The target was the Inhibitor I9 domain of the subtilisin-like protease SBT3.1 from Arabidopsis thaliana: VYIFYLGERKHDDPNLVTQSHLEILKSVLGSEEATNKSMVYSYHHGFSGFAAKLKPAEAEKLKKHPEVIILLENRK

The starting binder was a nanobody, numbered here sequentially along its chain: QLQLVESGGGLVQAGGSMRLSCAASGSISDYTMGWHRQAPGKQRELVAAIRYELTLYDDSVKGRFTISRDNTKNTVYLQMNSLKVEDTAVYYCARITFKKRVETYWGQGTQVTVSS

Modelled complex:
């Protein structure tokens, strides 16, 4: 499980914040089904970020995404 | 609709242990289940989450708390060891989905009080 920090949230509506996380994740995984199965948690209060199950190559691609500030590895 | 019932909270001395349970009235297998806590004057914050066999912990509880689940009983657990006064809060169980929209079902909460 990898954690991605995206900084401060850009929306007050948690649905919009989580949708933006799903779109970022989908940009690497390619499908809504794969994206939904990958998401573990979406941080939508306080700060913006998400935790997802990814292959190392997929995590490296996401690290390059313009909105990703920090990538952390989390065991399990 | 879905009901989440927390149990196991109470008063405990610092350094002690406590196990919280959350019984769901429906399936939990395909959802993120989480424990959140809210201390007086603070926002509700994530403590631990589990989806499938994948776990996630807040840094403040890592190594002391363990989230687990039993899908056949639709129950999620939080084992809390080495408790600190700072762990005092109302603990809430949640079932969360991130599909088309975020849907979160909350339990009523259980008070955990850690005395020095």
């Amino acid at each position: 499980v990898y954690i991605f920090y995206l900084g401060e949230r850009k929306h007050d509506d948690p649905n919009l914040v989580t949708q933006s996380h799903l779109e970022i994740l989908k940009s690497v995984l390619g499908s809504e089904e794969a994206t939904n199965k990958s998401m573990v948690y979406s941080y939508h209060h306080g700060f913006s970020g998400f935790a997802a199950k990814l292959k190392p190559a997929e995590a490296e691609k996401l690290k390059k995404h313009p909105e990703v500030i920090i990538l952390l590895e989390n065991r399990k | 609709q879905l009901q989440l019932v927390e149990s196991g909270g109470g008063l405990v001395q610092a350094g002690g242990s406590m196990r919280l349970s959350c019984a769901a009235s429906g399936s939990i297998s395909d959802y993120t289940m989480g424990w959140h806590r809210q201390a007086p004057g603070k926002q509700r914050e994530l403590v631990a989450a589990i989806r499938y066999e994948l776990t996630l912990y807040d840094d403040s509880v890592k190594g002391r708390f363990t989230i687990s689940r039993d899908n056949t009983k639709n129950t999620v657990y939080l084992q809390m060891n080495s408790l600190k006064v700072e762990d005092t809060a109302v603990y809430y169980c949640a079932r969360i989905t991130f599909k088309k929209r975020v849907e979160t079902y909350w339990g009523q909460g259980t008070q955990v009080t850690v005395s020095s």

The site centred on a target strand carrying Val40, Tyr41, Ser42 and Tyr43, with Met39 in the preceding loop and Thr18, Asn36 and Lys37 in nearby helices. It offered both nonpolar side chains to cover and backbone groups available for hydrogen bonds. The nanobody met it with all three binding loops (CDR1, CDR2 and CDR3) and part of its framework.

All structures, and every gain, loss or lack of effect described here, were computed rather than measured. Each trial was made from, and compared with, the best design up to that point, called the baseline.

## Trial 1: Leu54Ile

Leu54 in CDR2 lay against the target's Val1, Val40 and Lys53. Changing it to isoleucine was predicted to be beneficial, and the variant became the baseline. Ile54 kept the same partners, while the binder's Gln43 gained a hydrogen bond to target His45, and its Tyr52 another to the target's Lys37 backbone. Moving the side chain's branch point may have helped the surrounding surface settle.

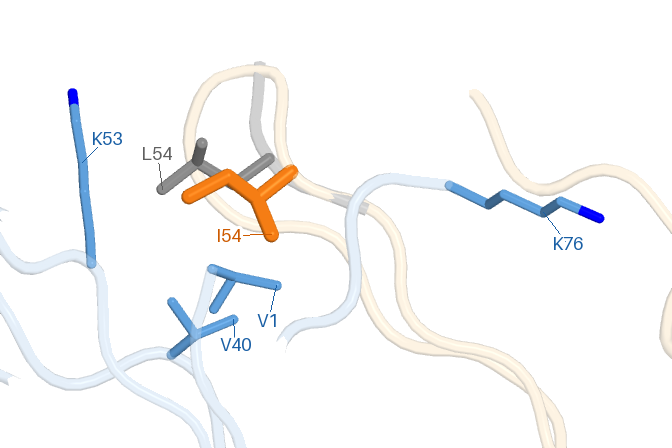
Leu54Ile, with the old side chain gray, the new one orange, and target Val1, Val40, Lys53 and Lys76 blue. These views use one predicted model apiece and draw its polar contacts as dashes; the text goes by what most predictions agree on, which may be fewer bonds.

## Trial 2: Thr32Arg

Thr32 in CDR1 formed a hydrogen bond to the backbone of target Val40. Arginine here was predicted to be strongly deleterious. No reliable binding arrangement emerged, possibly because the long side chain could not replace threonine's short-range bond.

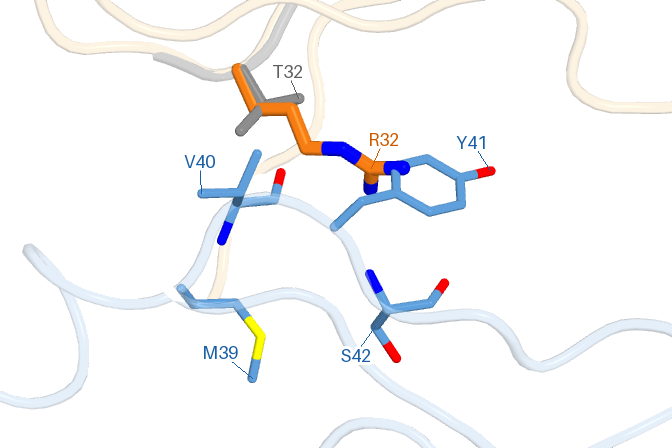
Thr32Arg laid onto the baseline pose, beside target Met39, Val40, Tyr41 and Ser42.

## Trial 3: Arg101Gly

Arg101 in CDR3 only grazed target Gln19. Its replacement by glycine was predicted to be beneficial and was carried forward. Gly101 itself made little contact, but the binder's Thr55 backbone gained a hydrogen bond to target Arg75, and CDR3 traded some packing contacts for others. Removing a charge with no evident partner may have helped.

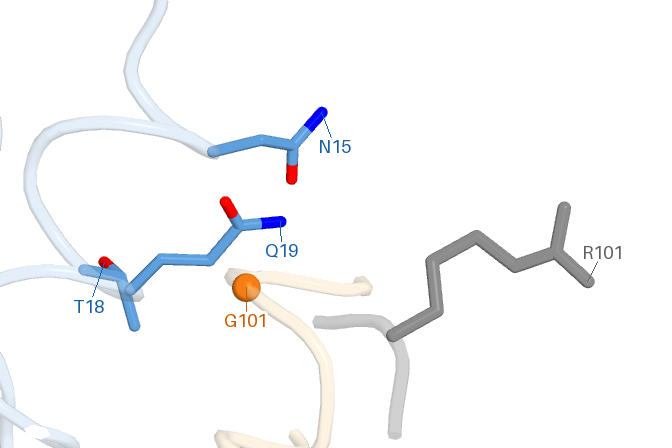
Arg101Gly near target Asn15, Thr18 and Gln19, with the old binder laid onto the new pose.

## Trial 4: Arg51Leu

Arg51 in CDR2 hydrogen-bonded to the target backbone at Asn36 and Met39 and rested against Lys37 and Val40. The prediction for leucine was strongly deleterious. Leu51 retained only the Val40 contact, and the binder's Tyr52 and Thr55 also lost their hydrogen bonds. A hydrocarbon side chain cannot donate bonds to backbone carbonyls, which probably explained the penalty.

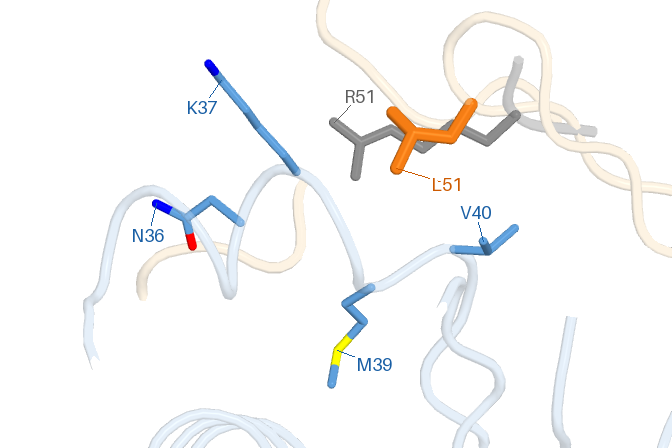
Arg51Leu with target Asn36, Lys37, Met39 and Val40.

## Trial 5: Thr97Asp and Phe98Trp

In CDR3, Thr97 had no steady partner, whereas Phe98 covered target Thr18, Met39, Tyr41 and Ser42. Together, the changes were predicted to be beneficial, and both entered the baseline. Asp97 hydrogen-bonded to target Asn36, and Trp98 added Asn36 and Val40 to the patch that phenylalanine had covered. The polar bond, the broader ring or both could have been responsible.

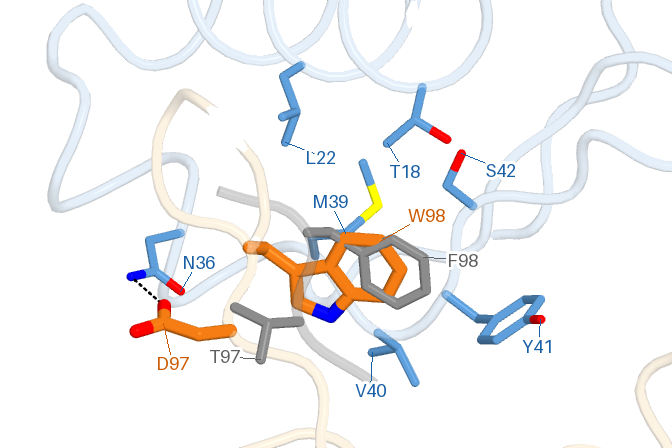
Thr97Asp and Phe98Trp with target Thr18, Leu22, Asn36 and Met39 through Ser42.

## Trial 6: Ile54Trp

The binder's Ile54 touched target Val1, Val40 and Lys53. Enlarging it to tryptophan was predicted to be deleterious. The ring reached the same residues, but binder Tyr52 lost its hydrogen bond and Arg51 its packing against target Val40. Despite some new contacts elsewhere, the bulk seemed to disturb its neighbours.

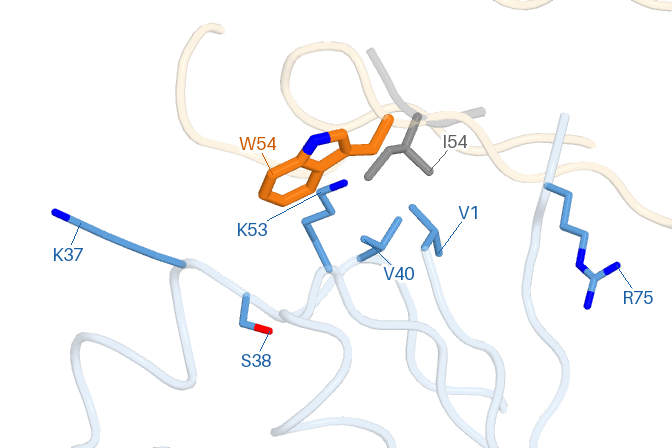
Ile54Trp with target Val1, Lys37, Ser38, Val40, Lys53 and Arg75.

## Trial 7: Lys99Glu

Lys99 in CDR3 brushed target Leu22 and Asn36. Reversing its charge was predicted to be deleterious. Glu99 hardly reached Asn36, and the binder's Asp97 lost its bond to that residue, perhaps because two nearby negative charges unsettled the loop.

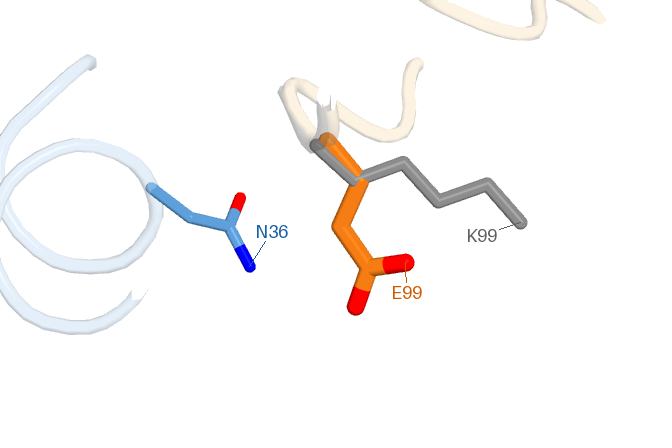
Lys99Glu beside target Asn36.

## Trial 8: Thr32Trp

Tryptophan replaced the CDR1 threonine that bonded to the target's Val40 backbone. The predicted effect was strongly deleterious, and the binder could not be placed with confidence. An indole can donate a hydrogen bond, but probably not from where the hydroxyl sat.

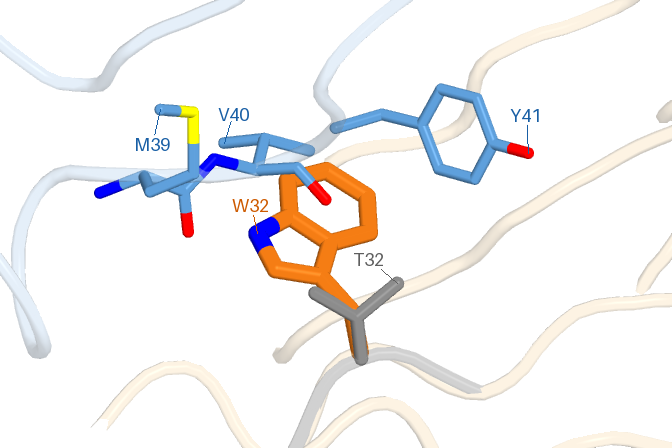
Thr32Trp laid onto the baseline pose, beside target Met39, Val40 and Tyr41.

## Trial 9: Arg51Lys and Gly101Leu

Binder Arg51 held the target backbone at Asn36 and Met39, while binder Gly101 skimmed target Gln19. This pair of changes was predicted to be strongly deleterious. Yet Lys51 bonded to the target backbone at Asn36, Lys37 and Met39, and Leu101 met target Thr18. The binder's Tyr52 lost its contacts, but the interface did not clearly explain so large a drop, and neither change could be blamed alone.

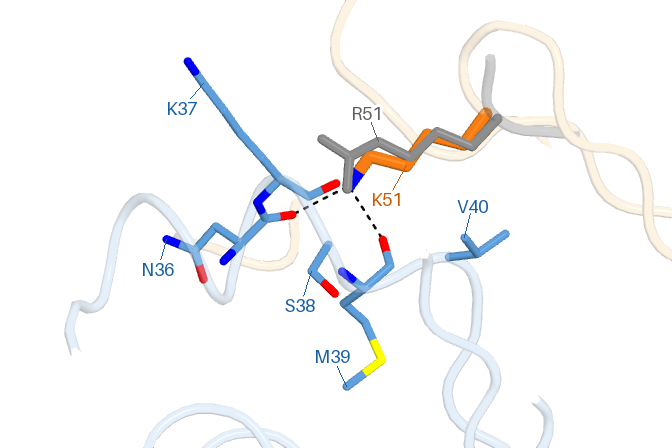
Arg51Lys with target Asn36 through Val40.

## Trial 10: Thr32Tyr and Trp98Ser

The binder's Thr32 bonded to target Val40, and its Trp98 spanned the target from Thr18 to the central strand. Changing both was predicted to be strongly deleterious, leaving no trustworthy model of the complex. Losing either the short hydrogen bond or the aromatic surface might have been enough.

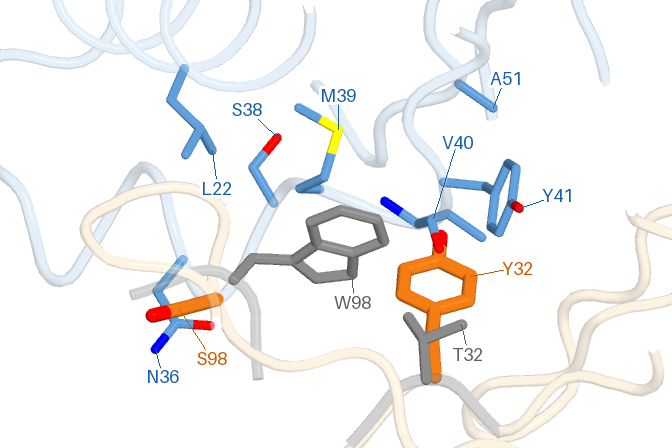
Thr32Tyr and Trp98Ser laid onto the baseline pose, near target Leu22, Asn36, Met39, Val40 and Tyr41.

## Trial 11: Thr32His

Histidine offered a polar ring in place of the binder hydroxyl that met the target's Val40 backbone. It was predicted to be strongly deleterious. The binding geometry became uncertain, suggesting that polarity alone did not satisfy this position.

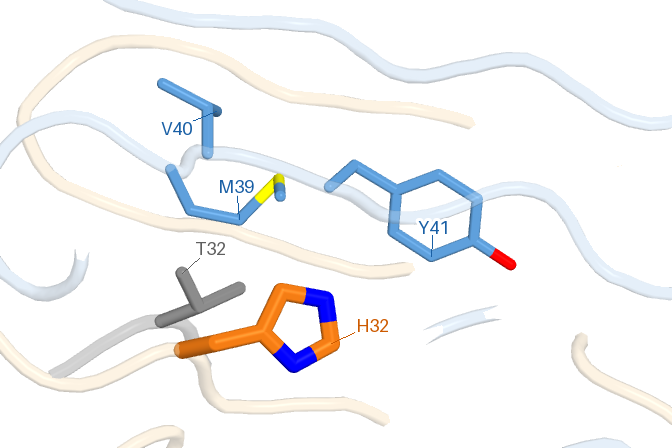
Thr32His with target Met39, Val40 and Tyr41.

## Trial 12: Gly101Tyr

Gly101 in CDR3 made only glancing contact with target Gln19. Tyrosine was predicted to be neutral, so glycine stayed. The ring likewise scarcely reached Gln19. There was apparently room here, which argued against small size as the reason glycine had improved on arginine.

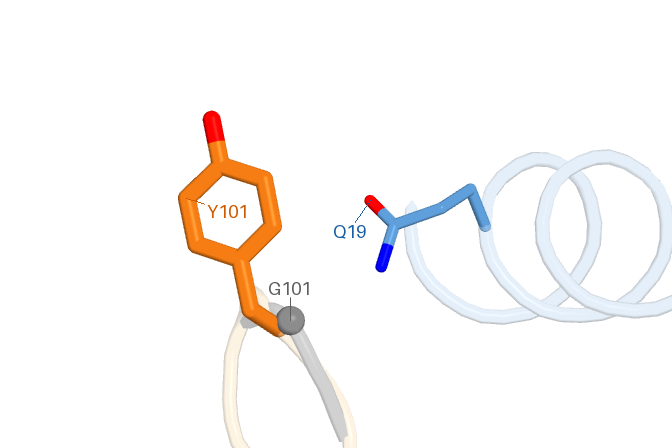
Gly101Tyr beside target Gln19.

## Trial 13: Lys100Arg

Lys100 in CDR3 leaned on target Glu32. The change to arginine came out neutral in the prediction and was not kept. Arg100 added a salt bridge to Glu32, while binder Glu45 lost contact with target His45. Pairing charges costs them some hydration, which may have offset any gain.

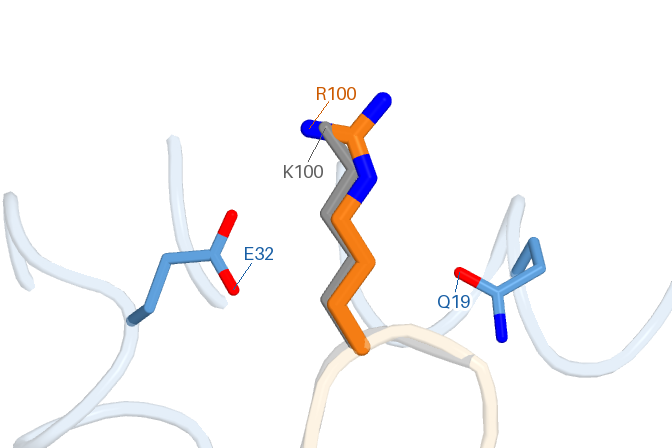
Lys100Arg with target Gln19 and Glu32.

## Trial 14: Tyr52Gln and Trp98Val

Tyr52 in CDR2 bonded to the target's Lys37 backbone and lay against its Lys53, while binder Trp98 covered the central strand. The combination was predicted to be strongly deleterious. Gln52 found no steady partner, Val98 made only faint contacts, and the binder shifted position. Losing aromatic surface was a likely cause, though the two effects could not be separated.

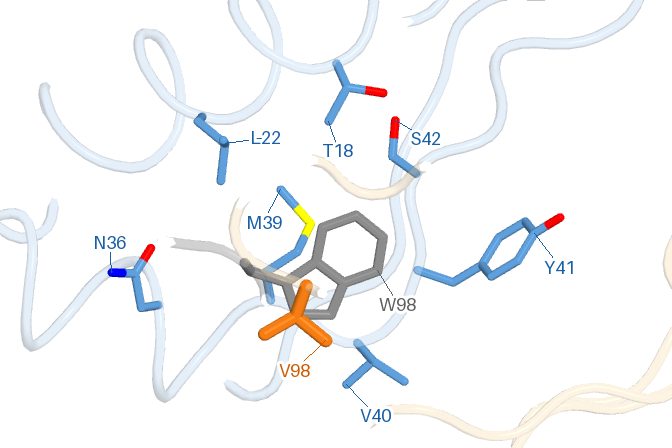
Trp98Val with target Thr18, Leu22, Asn36 and Met39 through Ser42.

## Trial 15: Arg51Gly and Tyr52Phe

These CDR2 neighbours together bonded to the target backbone at Asn36, Lys37 and Met39. A strongly deleterious effect was predicted for the double change, with no dependable placement of the binder. Both bonding groups, the guanidinium and the hydroxyl, were gone, which plausibly released this edge of the site.

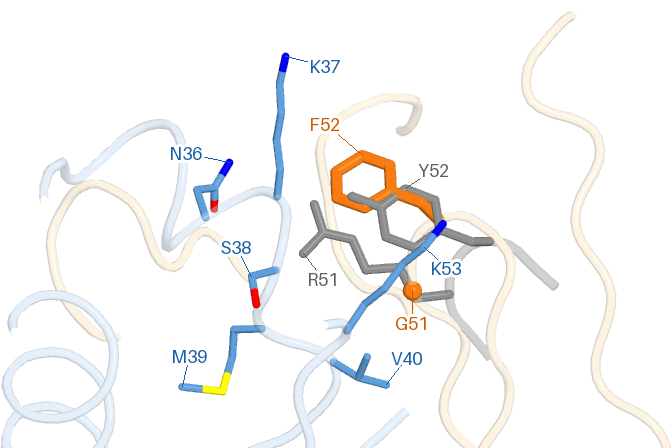
Arg51Gly and Tyr52Phe with target Asn36 through Val40 and Lys53.

## Trial 16: Thr32Val

Valine preserved the shape of binder Thr32 but put a methyl where the hydroxyl had bonded to target Val40. This was predicted to be strongly deleterious, and no convincing complex formed. Because size hardly changed, the result pointed to the hydroxyl itself as the feature that mattered.

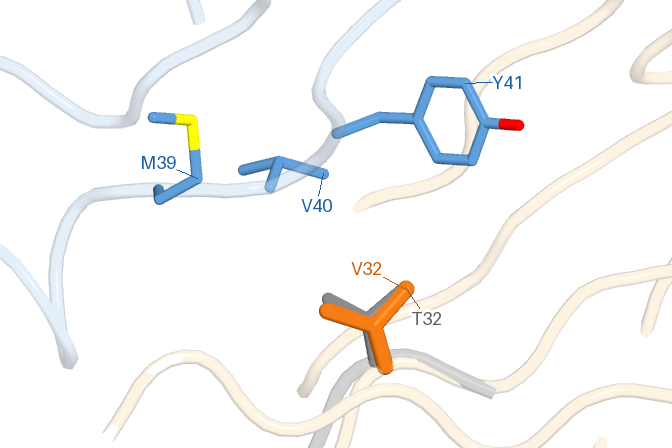
Thr32Val with target Met39, Val40 and Tyr41.

## Trial 17: Arg51Leu

Leucine again replaced the arginine that bonded to target Asn36 and Met39, now in a binder carrying Asp97 and Trp98. It was still predicted to be strongly deleterious. Leu51 touched only target Val40. Although Trp98 gained a bond to the target's Met39 backbone, the altered CDR3 apparently could not compensate.

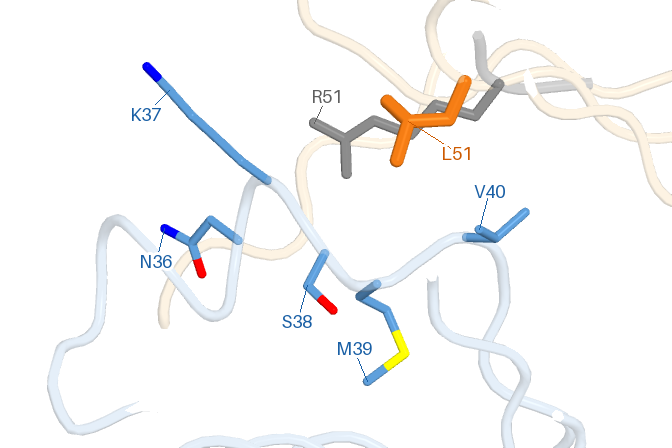
Arg51Leu with target Asn36 through Val40.

## Trial 18: Thr32Phe

Phenylalanine put a nonpolar ring where binder Thr32 had bonded to the target's Val40 backbone. The change was predicted to be strongly deleterious. The complex could not be modelled reliably, consistent again with a need for threonine's hydroxyl.

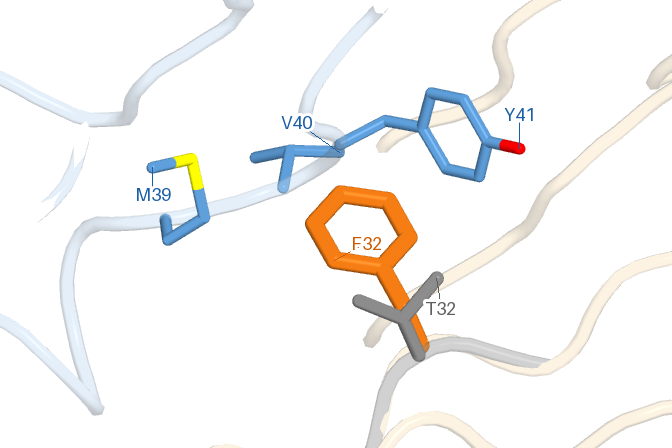
Thr32Phe laid onto the baseline pose, beside target Met39, Val40 and Tyr41.

## The resulting design

The best design came from trial 5. It combined Leu54Ile, Thr97Asp, Phe98Trp and Arg101Gly, had a confidently modelled interface, and was predicted to be far better than the start.

Its sequence was: QLQLVESGGGLVQAGGSMRLSCAASGSISDYTMGWHRQAPGKQRELVAAIRYEITLYDDSVKGRFTISRDNTKNTVYLQMNSLKVEDTAVYYCARIDWKKGVETYWGQGTQVTVSS

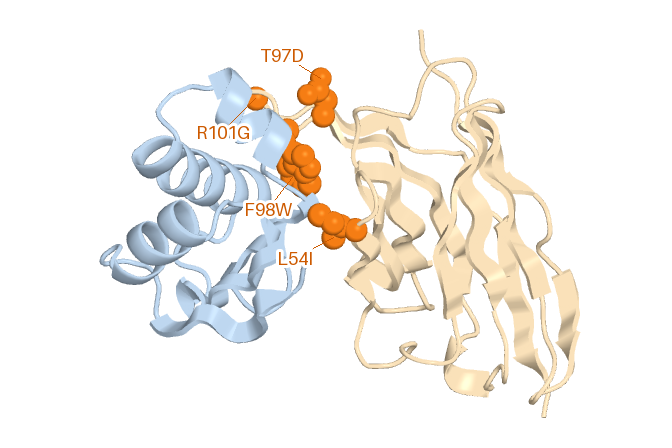
The whole complex, with the target pale blue, the binder pale orange and the side chains that differ from the start as orange spheres.

The predictions favored a binder that hydrogen-bonded to the target backbone from Asn36 to Val40 and covered the side chains around it. On the binder, that meant threonine's hydroxyl at position 32, arginine at 51 and compact, branched isoleucine at 54. Tyrosine at 52, aspartate at 97 and a broad aromatic at 98 also appeared favorable, although they were tested only in pairs. The binder's His36, Leu46 and Ile96 surrounded target Tyr41 but were never varied.

The predictions argued against replacing Thr32, removing the hydrogen-bond donors at 51, crowding 54, making 99 acidic or restoring arginine at 101. Both pairs that shrank Trp98 also fared badly. At the rim, an added salt bridge at 100 or a ring at 101 brought no predicted advantage.